# Designing a minibinder for an HMA domain-containing protein

The target is an HMA domain-containing protein from fabids.

Target sequence: MKQKIVLGVQMNCQKCRRKALEVVAETDGVSFLGLEGENKEKVVVIGDGVDAAKLACRLRKKVGHTAIISVAPTDN

Starting minibinder: QPNYANSPELVEVFLNMIEEMIKIAENGGSDKEIKKVIKKAKKKAKKVIKKNKISASNFSFQGYDKVPKSLRKYYEKFSKDVLFSAYDEEQKAQ

This is the structural model for those sequences.
Amino acid sequence: MKQKIVLGVQMNCQKCRRKALEVVAETDGVSFLGLEGENKEKVVVIGDGVDAAKLACRLRKKVGHTAIISVAPTDN
Amino acid sequence: QPNYANSPELVEVFLNMIEEMIKIAENGGSDKEIKKVIKKAKKKAKKVIKKNKISASNFSFQGYDKVPKSLRKYYEKFSKDVLFSAYDEEQKAQ
């Protein structure tokens, strides 16, 4: 079952954004990555078997302040 | 609902690369042969990204479910490299 995970990530620089993309791309089960929000502060992940809490923890350690905004099932 | 799919051309690059990797592995092919397929696919993907202005901010990793576990490392490196090719092209256009 695929889930859509939306994370708010403090990534105000290009290096921070690149690191966030790297963390998501290295996460098993991810089928989609998007950046949303007025300042692209939201990371959207769609995938199967993705642990949102663990992903948020890795982003917090490697990128910056991270909060889980939503986790919901999706047909995508 | 937003369309989360990549362009048809990039989807084709992903799927063709996956099919070629699987054929090589089934025929007893080497790591070197698989890496050659990936290198060729990365060059095609880079051209498609530039032509279609594919964004790293809206990126779909096509065909992951079709990749055998033994070949997953090749797929993951390929998909990461393609994602960063799109990212790097966006930075050059800035």
């Amino acid at each position: 079952m695929k889930q859509k995970i939306v994370l708010g990530v403090q990534m105000n620089c290009q290096k921070c954004r690149r690191k966030a993309l790297e963390v998501v791309a290295e996460t098993d089960g991810v089928s989609f990555l998007g950046l949303e929000g007025e300042n692209k502060e939201k990371v959207v992940v769609i995938g199967d078997g993705v642990d949102a809490a663990k992903l948020a923890c890795r982003l917090r350690k490697k990128v910056g302040h991270t909060a889980i905004i939503s986790v919901a099932p999706t047909d995508n | 609902q937003p369309n989360y799919a990549n362009s048809p051309e990039l989807v084709e690059v992903f799927l063709n690369m996956i099919e070629e990797m699987i054929k090589i592995a089934e025929n007893g092919g080497s790591d070197k042969e698989i890496k050659k397929v990936i290198k060729k696919a990365k060059k095609k993907a880079k051209k498609v990204i530039k032509k279609n202005k594919i964004s790293a901010s809206n990126f779909s990793f096509q065909g992951y479910d079709k990749v055998p576990k033994s070949l997953r490392k090749y797929y993951e490196k390929f998909s990461k490299d393609v994602l960063f090719s799109a990212y790097d092209e966006e930075q050059k256009a800035q």

All structures and effects here are computed rather than measured, with each outcome reflecting how a prediction model rates the interface.

## 1. Y64A

What happens when Y64, in a binder loop, is trimmed to alanine?

Prediction: Y64A ranks worse than the starting design. The tyrosine rests against target G29, and the mutant cannot be placed reliably on the target. Since glycine leaves its backbone exposed, a broad ring may cover a surface that alanine cannot reach.

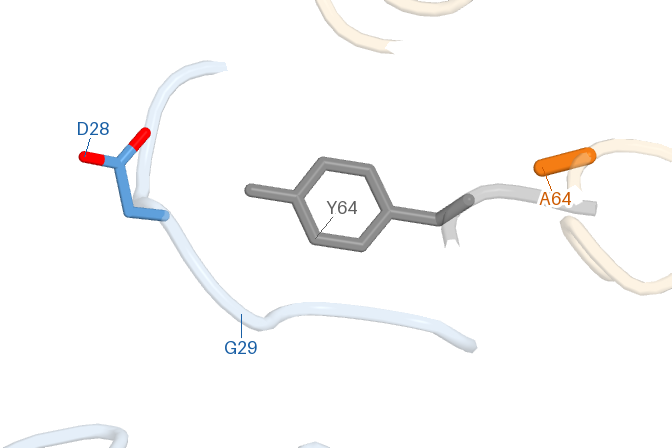
Y64A near target D28 and G29, with the old side chain in gray, the new one in orange and target residues in blue. Only one of the repeated predictions is pictured each time, with dashes for its possible hydrogen bonds; the text goes by what most predictions agree on, which may be fewer bonds.

## 2. F61L + K80Q

How does the binder fare with leucine in strand 1 and glutamine in helix 3?

Prediction: The pair is predicted to diminish binding. Binder F61 contacts target A25, V30, S31, F32 and L33, while binder K80 forms salt bridges with target E22 and E26. No dependable complex emerges for the mutant. Lost aromatic surface, lost charge or both could be responsible.

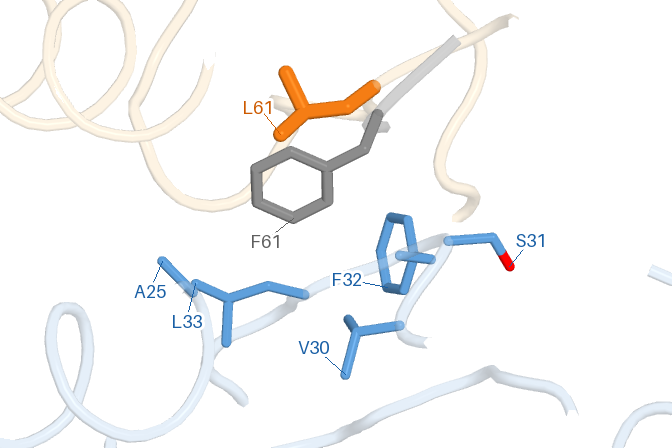
F61L, overlaid on the earlier design's pose, beside target A25, V30, S31, F32 and L33.

## 3. D88L

Can leucine stand in for aspartate in the binder's helix 3?

Prediction: D88L is a poorer predicted binder. The aspartate forms a salt bridge with target R18, which an uncharged leucine cannot do. That loss is a plausible cause, although the mutant's placement is uncertain.

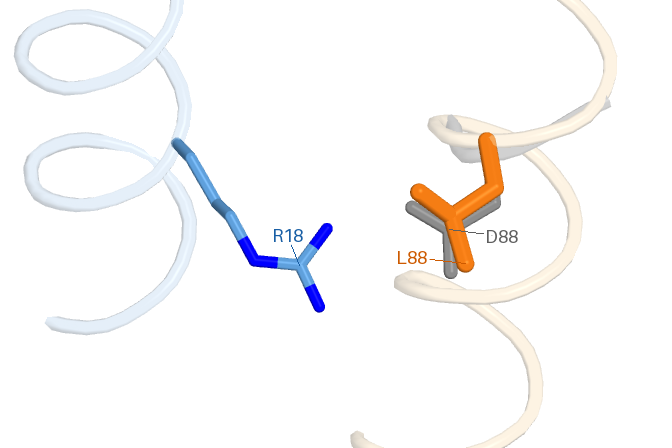
D88L beside target R18, superimposed on the earlier design's pose.

## 4. F59Y + S60D

What follows from changing two neighbors in the binder's strand 1?

Prediction: This mutant ranks worse. Binder F59 makes a backbone-to-backbone hydrogen bond with target L33, and binder S60 bonds to the backbone of target S31. The added hydroxyl or negative charge might disturb this strand pairing, but there is no trustworthy model of the mutant complex, and neither substitution can be singled out.

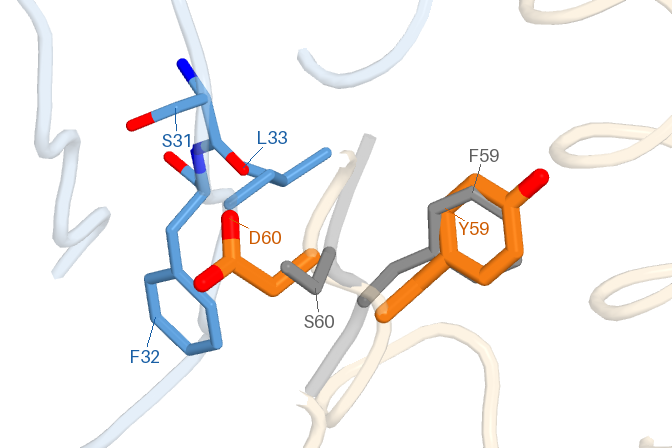
F59Y + S60D, laid onto the earlier design's pose, with target S31, F32 and L33.

## 5. Q1T + L83V

What do threonine at the binder's N-terminus and valine in helix 3 do together?

Prediction: They are predicted to diminish binding. Originally, binder Q1 hydrogen-bonds to target N76, and binder L83 lies against target L21 and L33. Both replacements are shorter and might fall short of those partners, but the mutant's position is too uncertain to tell.

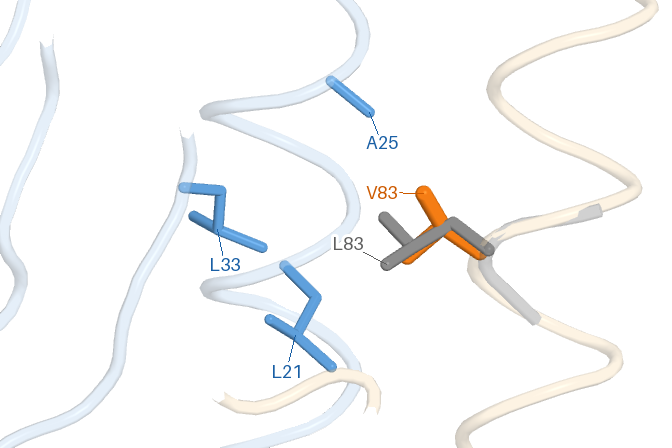
L83V with target L21, A25 and L33.

## 6. Y4K

Does it matter if Y4, in the binder's opening loop, becomes lysine?

Prediction: Y4K ranks about the same and is not kept. The tyrosine hydrogen-bonds to target K4 and touches target F32, I46 and N76. Lysine finds no lasting partner, and the bond from binder S57 to target K40 also disappears, suggesting that these contacts contribute little.

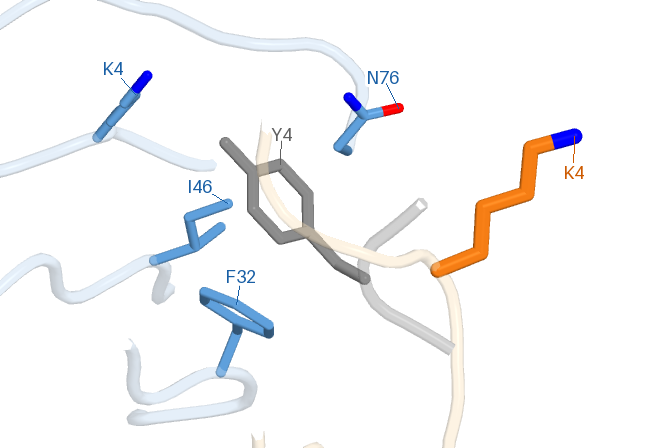
Binder Y4K near target K4, F32, I46 and N76.

## 7. F59M

How does a flexible methionine compare with phenylalanine in the binder's strand 1?

Prediction: F59M ranks worse. Binder F59 meets target L33 through a backbone hydrogen bond that methionine could also make, so the contacts do not explain why the mutant lacks a well-defined placement. The ring may help hold the binder's strand in shape.

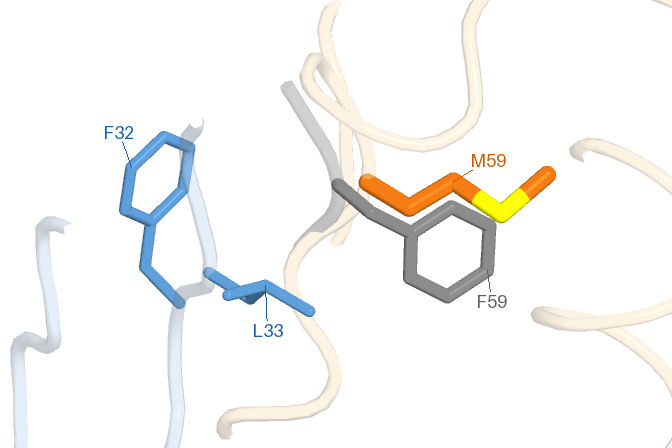
F59M, overlaid on the earlier design's pose, next to target F32 and L33.

## 8. Y4W

What if binder position 4 carries a larger aromatic ring?

Prediction: Y4W gives a poorer predicted binder. Tyrosine fits beside target K4, F32, I46 and N76, whereas the tryptophan mutant yields no reliable arrangement. Because lysine gives up those contacts at little cost, tryptophan's rigid bulk is a likelier cause than the missing tyrosine.

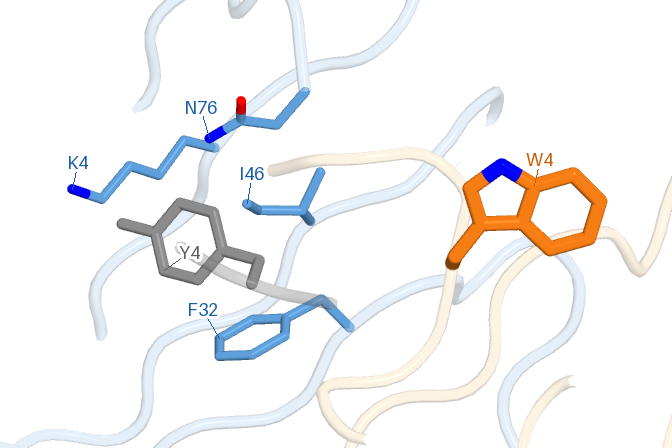
Y4W, set onto the earlier design's pose, with target K4, F32, I46 and N76.

## 9. E76R

What does reversing the charge at binder position 76, in helix 3, do?

Prediction: E76R is predicted to boost binding. The glutamate sits close to target D28, another negative charge. Arginine forms a salt bridge with that residue and leans against target E26, although binder Y87 loses touch with target R17. Turning repulsion into attraction probably explains the gain. This mutant replaces the start as the working design.

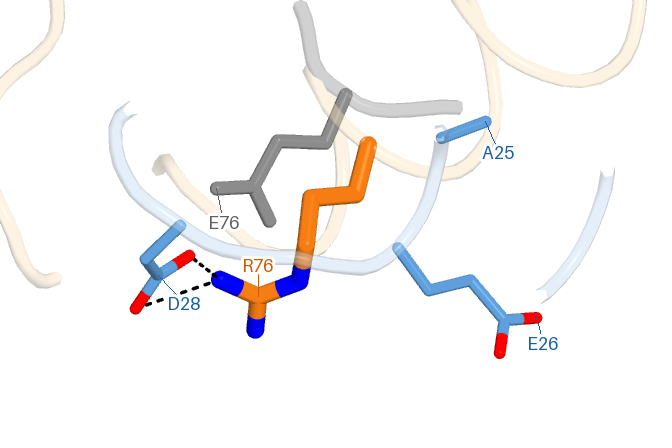
E76R beside target A25, E26 and D28.

## 10. F84W

How does the working design respond to tryptophan at position 84 of helix 3?

Prediction: F84W ranks worse. Phenylalanine contacts target R18, L21 and E22, while tryptophan keeps only R18 and E22. Binder K80 also loses contact with target A25. The larger ring may keep the binder and target helices from settling together.

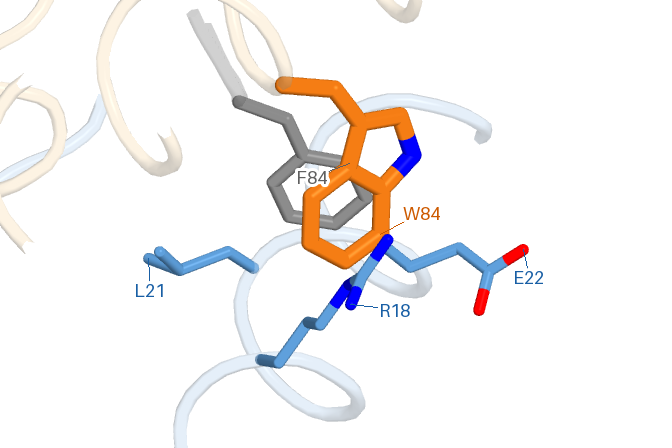
F84W against target R18, L21 and E22.

## 11. R76H + L83V

What comes of placing histidine and valine together in the binder's helix 3?

Prediction: This mutant ranks far better and becomes the working design. Histidine nestles against target E26 and D28, replacing the salt bridge to D28 with a hydrogen bond. Valine only grazes target L21, A25 and L33, where leucine lay against L21.

Elsewhere, binder R72 gains a salt bridge to target D28, and binder Y87 regains target R17. Binder K80 loses its packing against target A25 and E26, as does binder F84 against target L21. Smaller side chains may let the helix reseat, but neither substitution earns the credit alone. L83V also appears in mutant 5, which ranks worse in a different background.

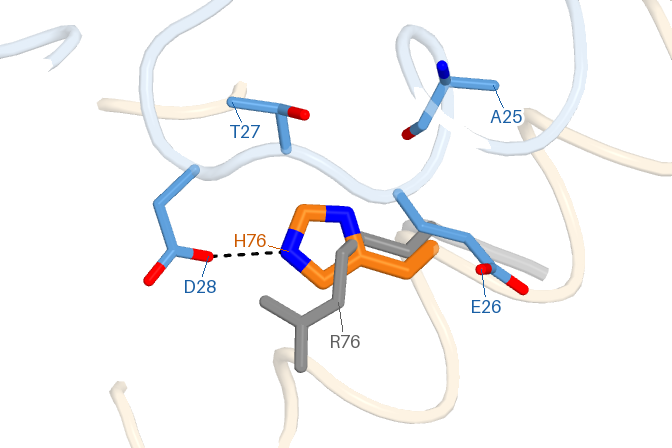
R76H with target A25, E26, T27 and D28.

## 12. H76Y

Is tyrosine interchangeable with histidine at binder position 76?

Prediction: H76Y is a far poorer predicted binder. Tyrosine still touches target E26 and hydrogen-bonds to target D28, but no longer fits closely against D28, and binder R72 loses its bridge to that residue. The longer ring may sit awkwardly here, though these changes only partly explain so large a drop.

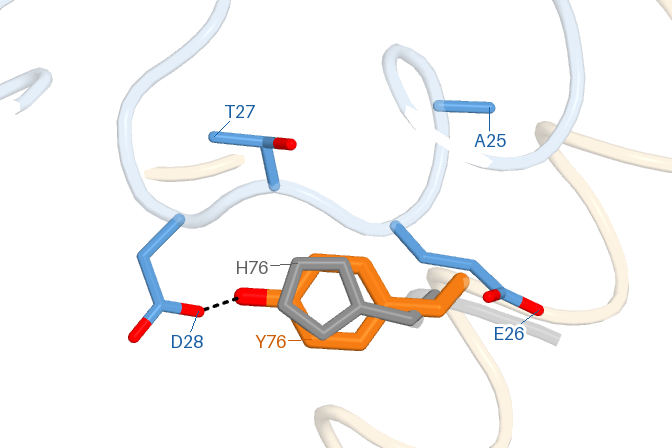
H76Y near target A25, E26, T27 and D28.

## 13. D88V

What is the effect of valine at binder position 88?

Prediction: D88V is predicted to diminish binding. The salt bridge to target R18 goes, and valine makes no consistent contact in its place. Binder K80 and F84 also lose interactions with target E22. With leucine and valine both ranking worse, the negative charge seems to be what suits this site.

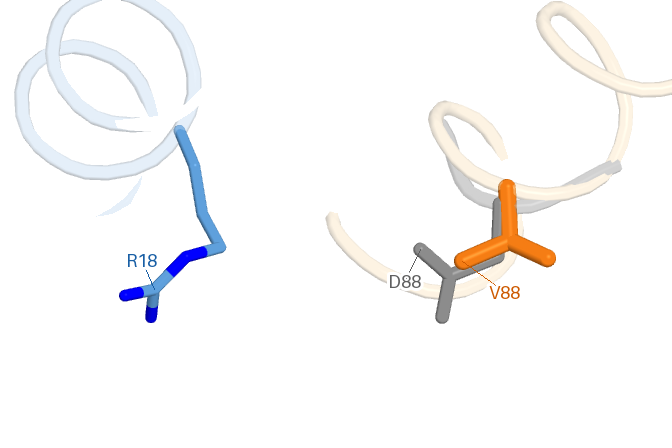
D88V beside target R18.

## 14. K80T

What happens when K80, in the binder's helix 3, becomes threonine?

Prediction: K80T ranks far worse. Threonine still touches target E22 but cannot reproduce lysine's salt bridges to target E22 and E26. A long, positive side chain appears important opposite this acidic stretch, which also fits the result for K80Q within mutant 2.

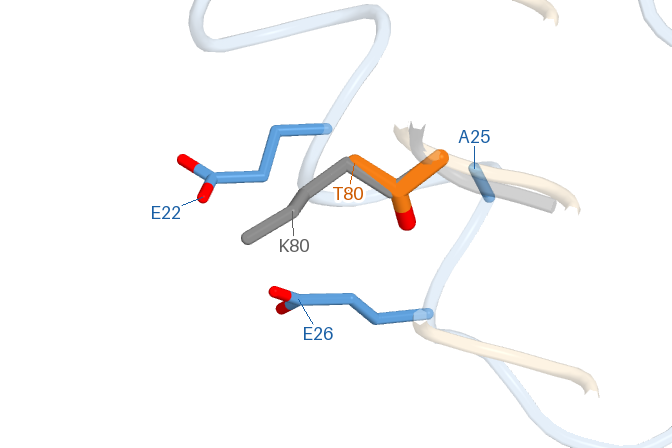
K80T with target E22, A25 and E26.

## 15. F84V

How does a small, branched side chain fare at binder position 84?

Prediction: F84V is a better predicted binder and becomes the working design. Valine retains the ring's contacts with target R18 and E22. Binder K80 now lies against target E26 but loses its salt bridge to target E22, and binder R72 loses its bridge to target D28, so neither bridge looks essential. Taken with F84W, this suggests that less bulk lets the helices fit together more comfortably.

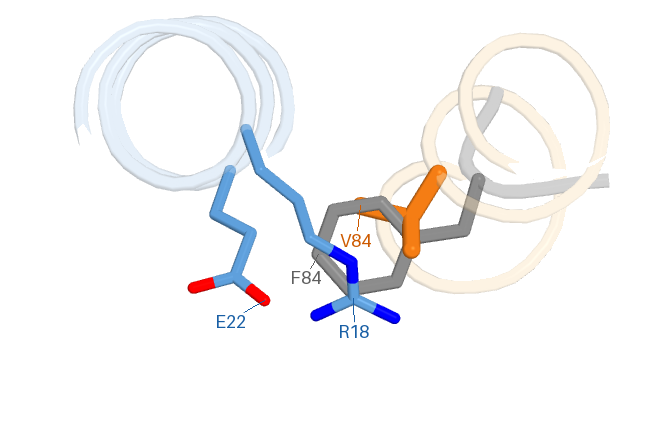
F84V against target R18 and E22.

## 16. Y4H + Y87F

What if binder tyrosines in the opening loop and helix 3 are both replaced?

Prediction: Predicted binding is essentially unchanged, and the working design stays as it is. Histidine keeps tyrosine's contact with target F32. Phenylalanine still covers target Q14, R17, R18 and L21, but lacks the hydroxyl that bonds to the Q14 backbone. Binder S57 also stops packing against target L35. The ring at position 87 may matter more than its hydroxyl, unless the substitutions offset each other.

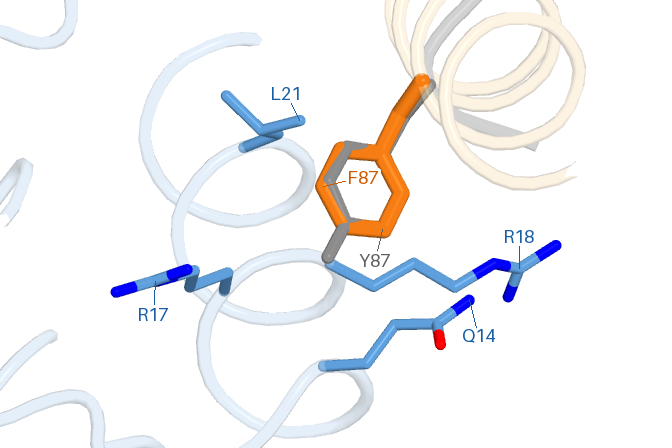
Y87F among target Q14, R17, R18 and L21.

## 17. S57N + H76R

How does asparagine in the loop before the binder's strand 1 combine with a return to arginine at 76?

Prediction: The combination ranks worse. Asparagine preserves serine's backbone bond and packing with target L35. Arginine touches target E26 and D28, trading histidine's hydrogen bond to D28 for a salt bridge. Binder Y4 gains contact with target N76, while binder V83 loses target L21. That lost hydrophobic contact might contribute, but the decline cannot be assigned to either substitution.

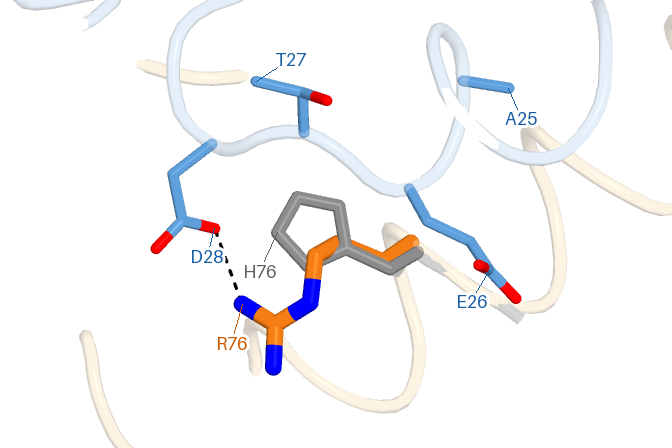
H76R beside target A25, E26, T27 and D28.

## What this target wants from a binder

The best design overall is mutant 15, which carries E76H + L83V + F84V relative to the start and ranks far better than it, with a confidently predicted interface.

Final sequence: QPNYANSPELVEVFLNMIEEMIKIAENGGSDKEIKKVIKKAKKKAKKVIKKNKISASNFSFQGYDKVPKSLRKYYHKFSKDVVVSAYDEEQKAQ

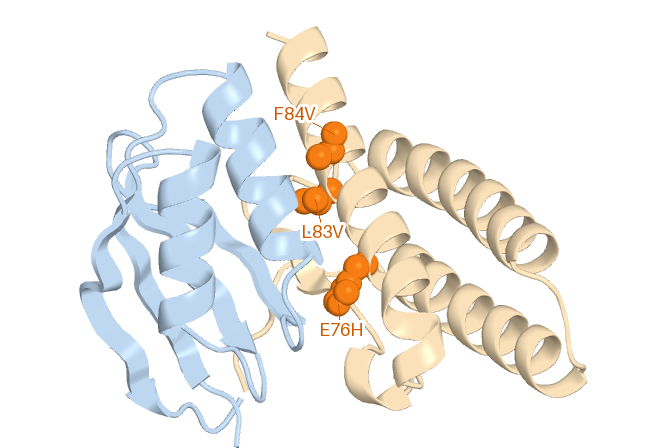
The final complex, with the target in pale blue, the binder in pale orange and side chains that differ from the start as orange spheres.

The predictions favor a binder that pairs with the target's strand and lays a helix along the target's helix. Binder S57, F59 and F61 supply backbone hydrogen bonds to target L35, L33 and S31. Phenylalanine is favored at binder position 59 and, less certainly, at 61, with Y64 covering target D28 and G29.

Along the binder's helix 3, they favor a compact hydrogen-bonding histidine at 76 beside target D28, a positive lysine at 80 facing target E26, and a negative aspartate at 88 facing target R18. Valine suits binder position 84 and is at least compatible at 83, while an aromatic ring at 87 spans target Q14, R17, R18 and L21.

The predictions argue against glutamate or tyrosine at binder position 76, removing the charge at 80 or 88, trimming Y64 to alanine, and tryptophan at 84 or at the otherwise tolerant position 4.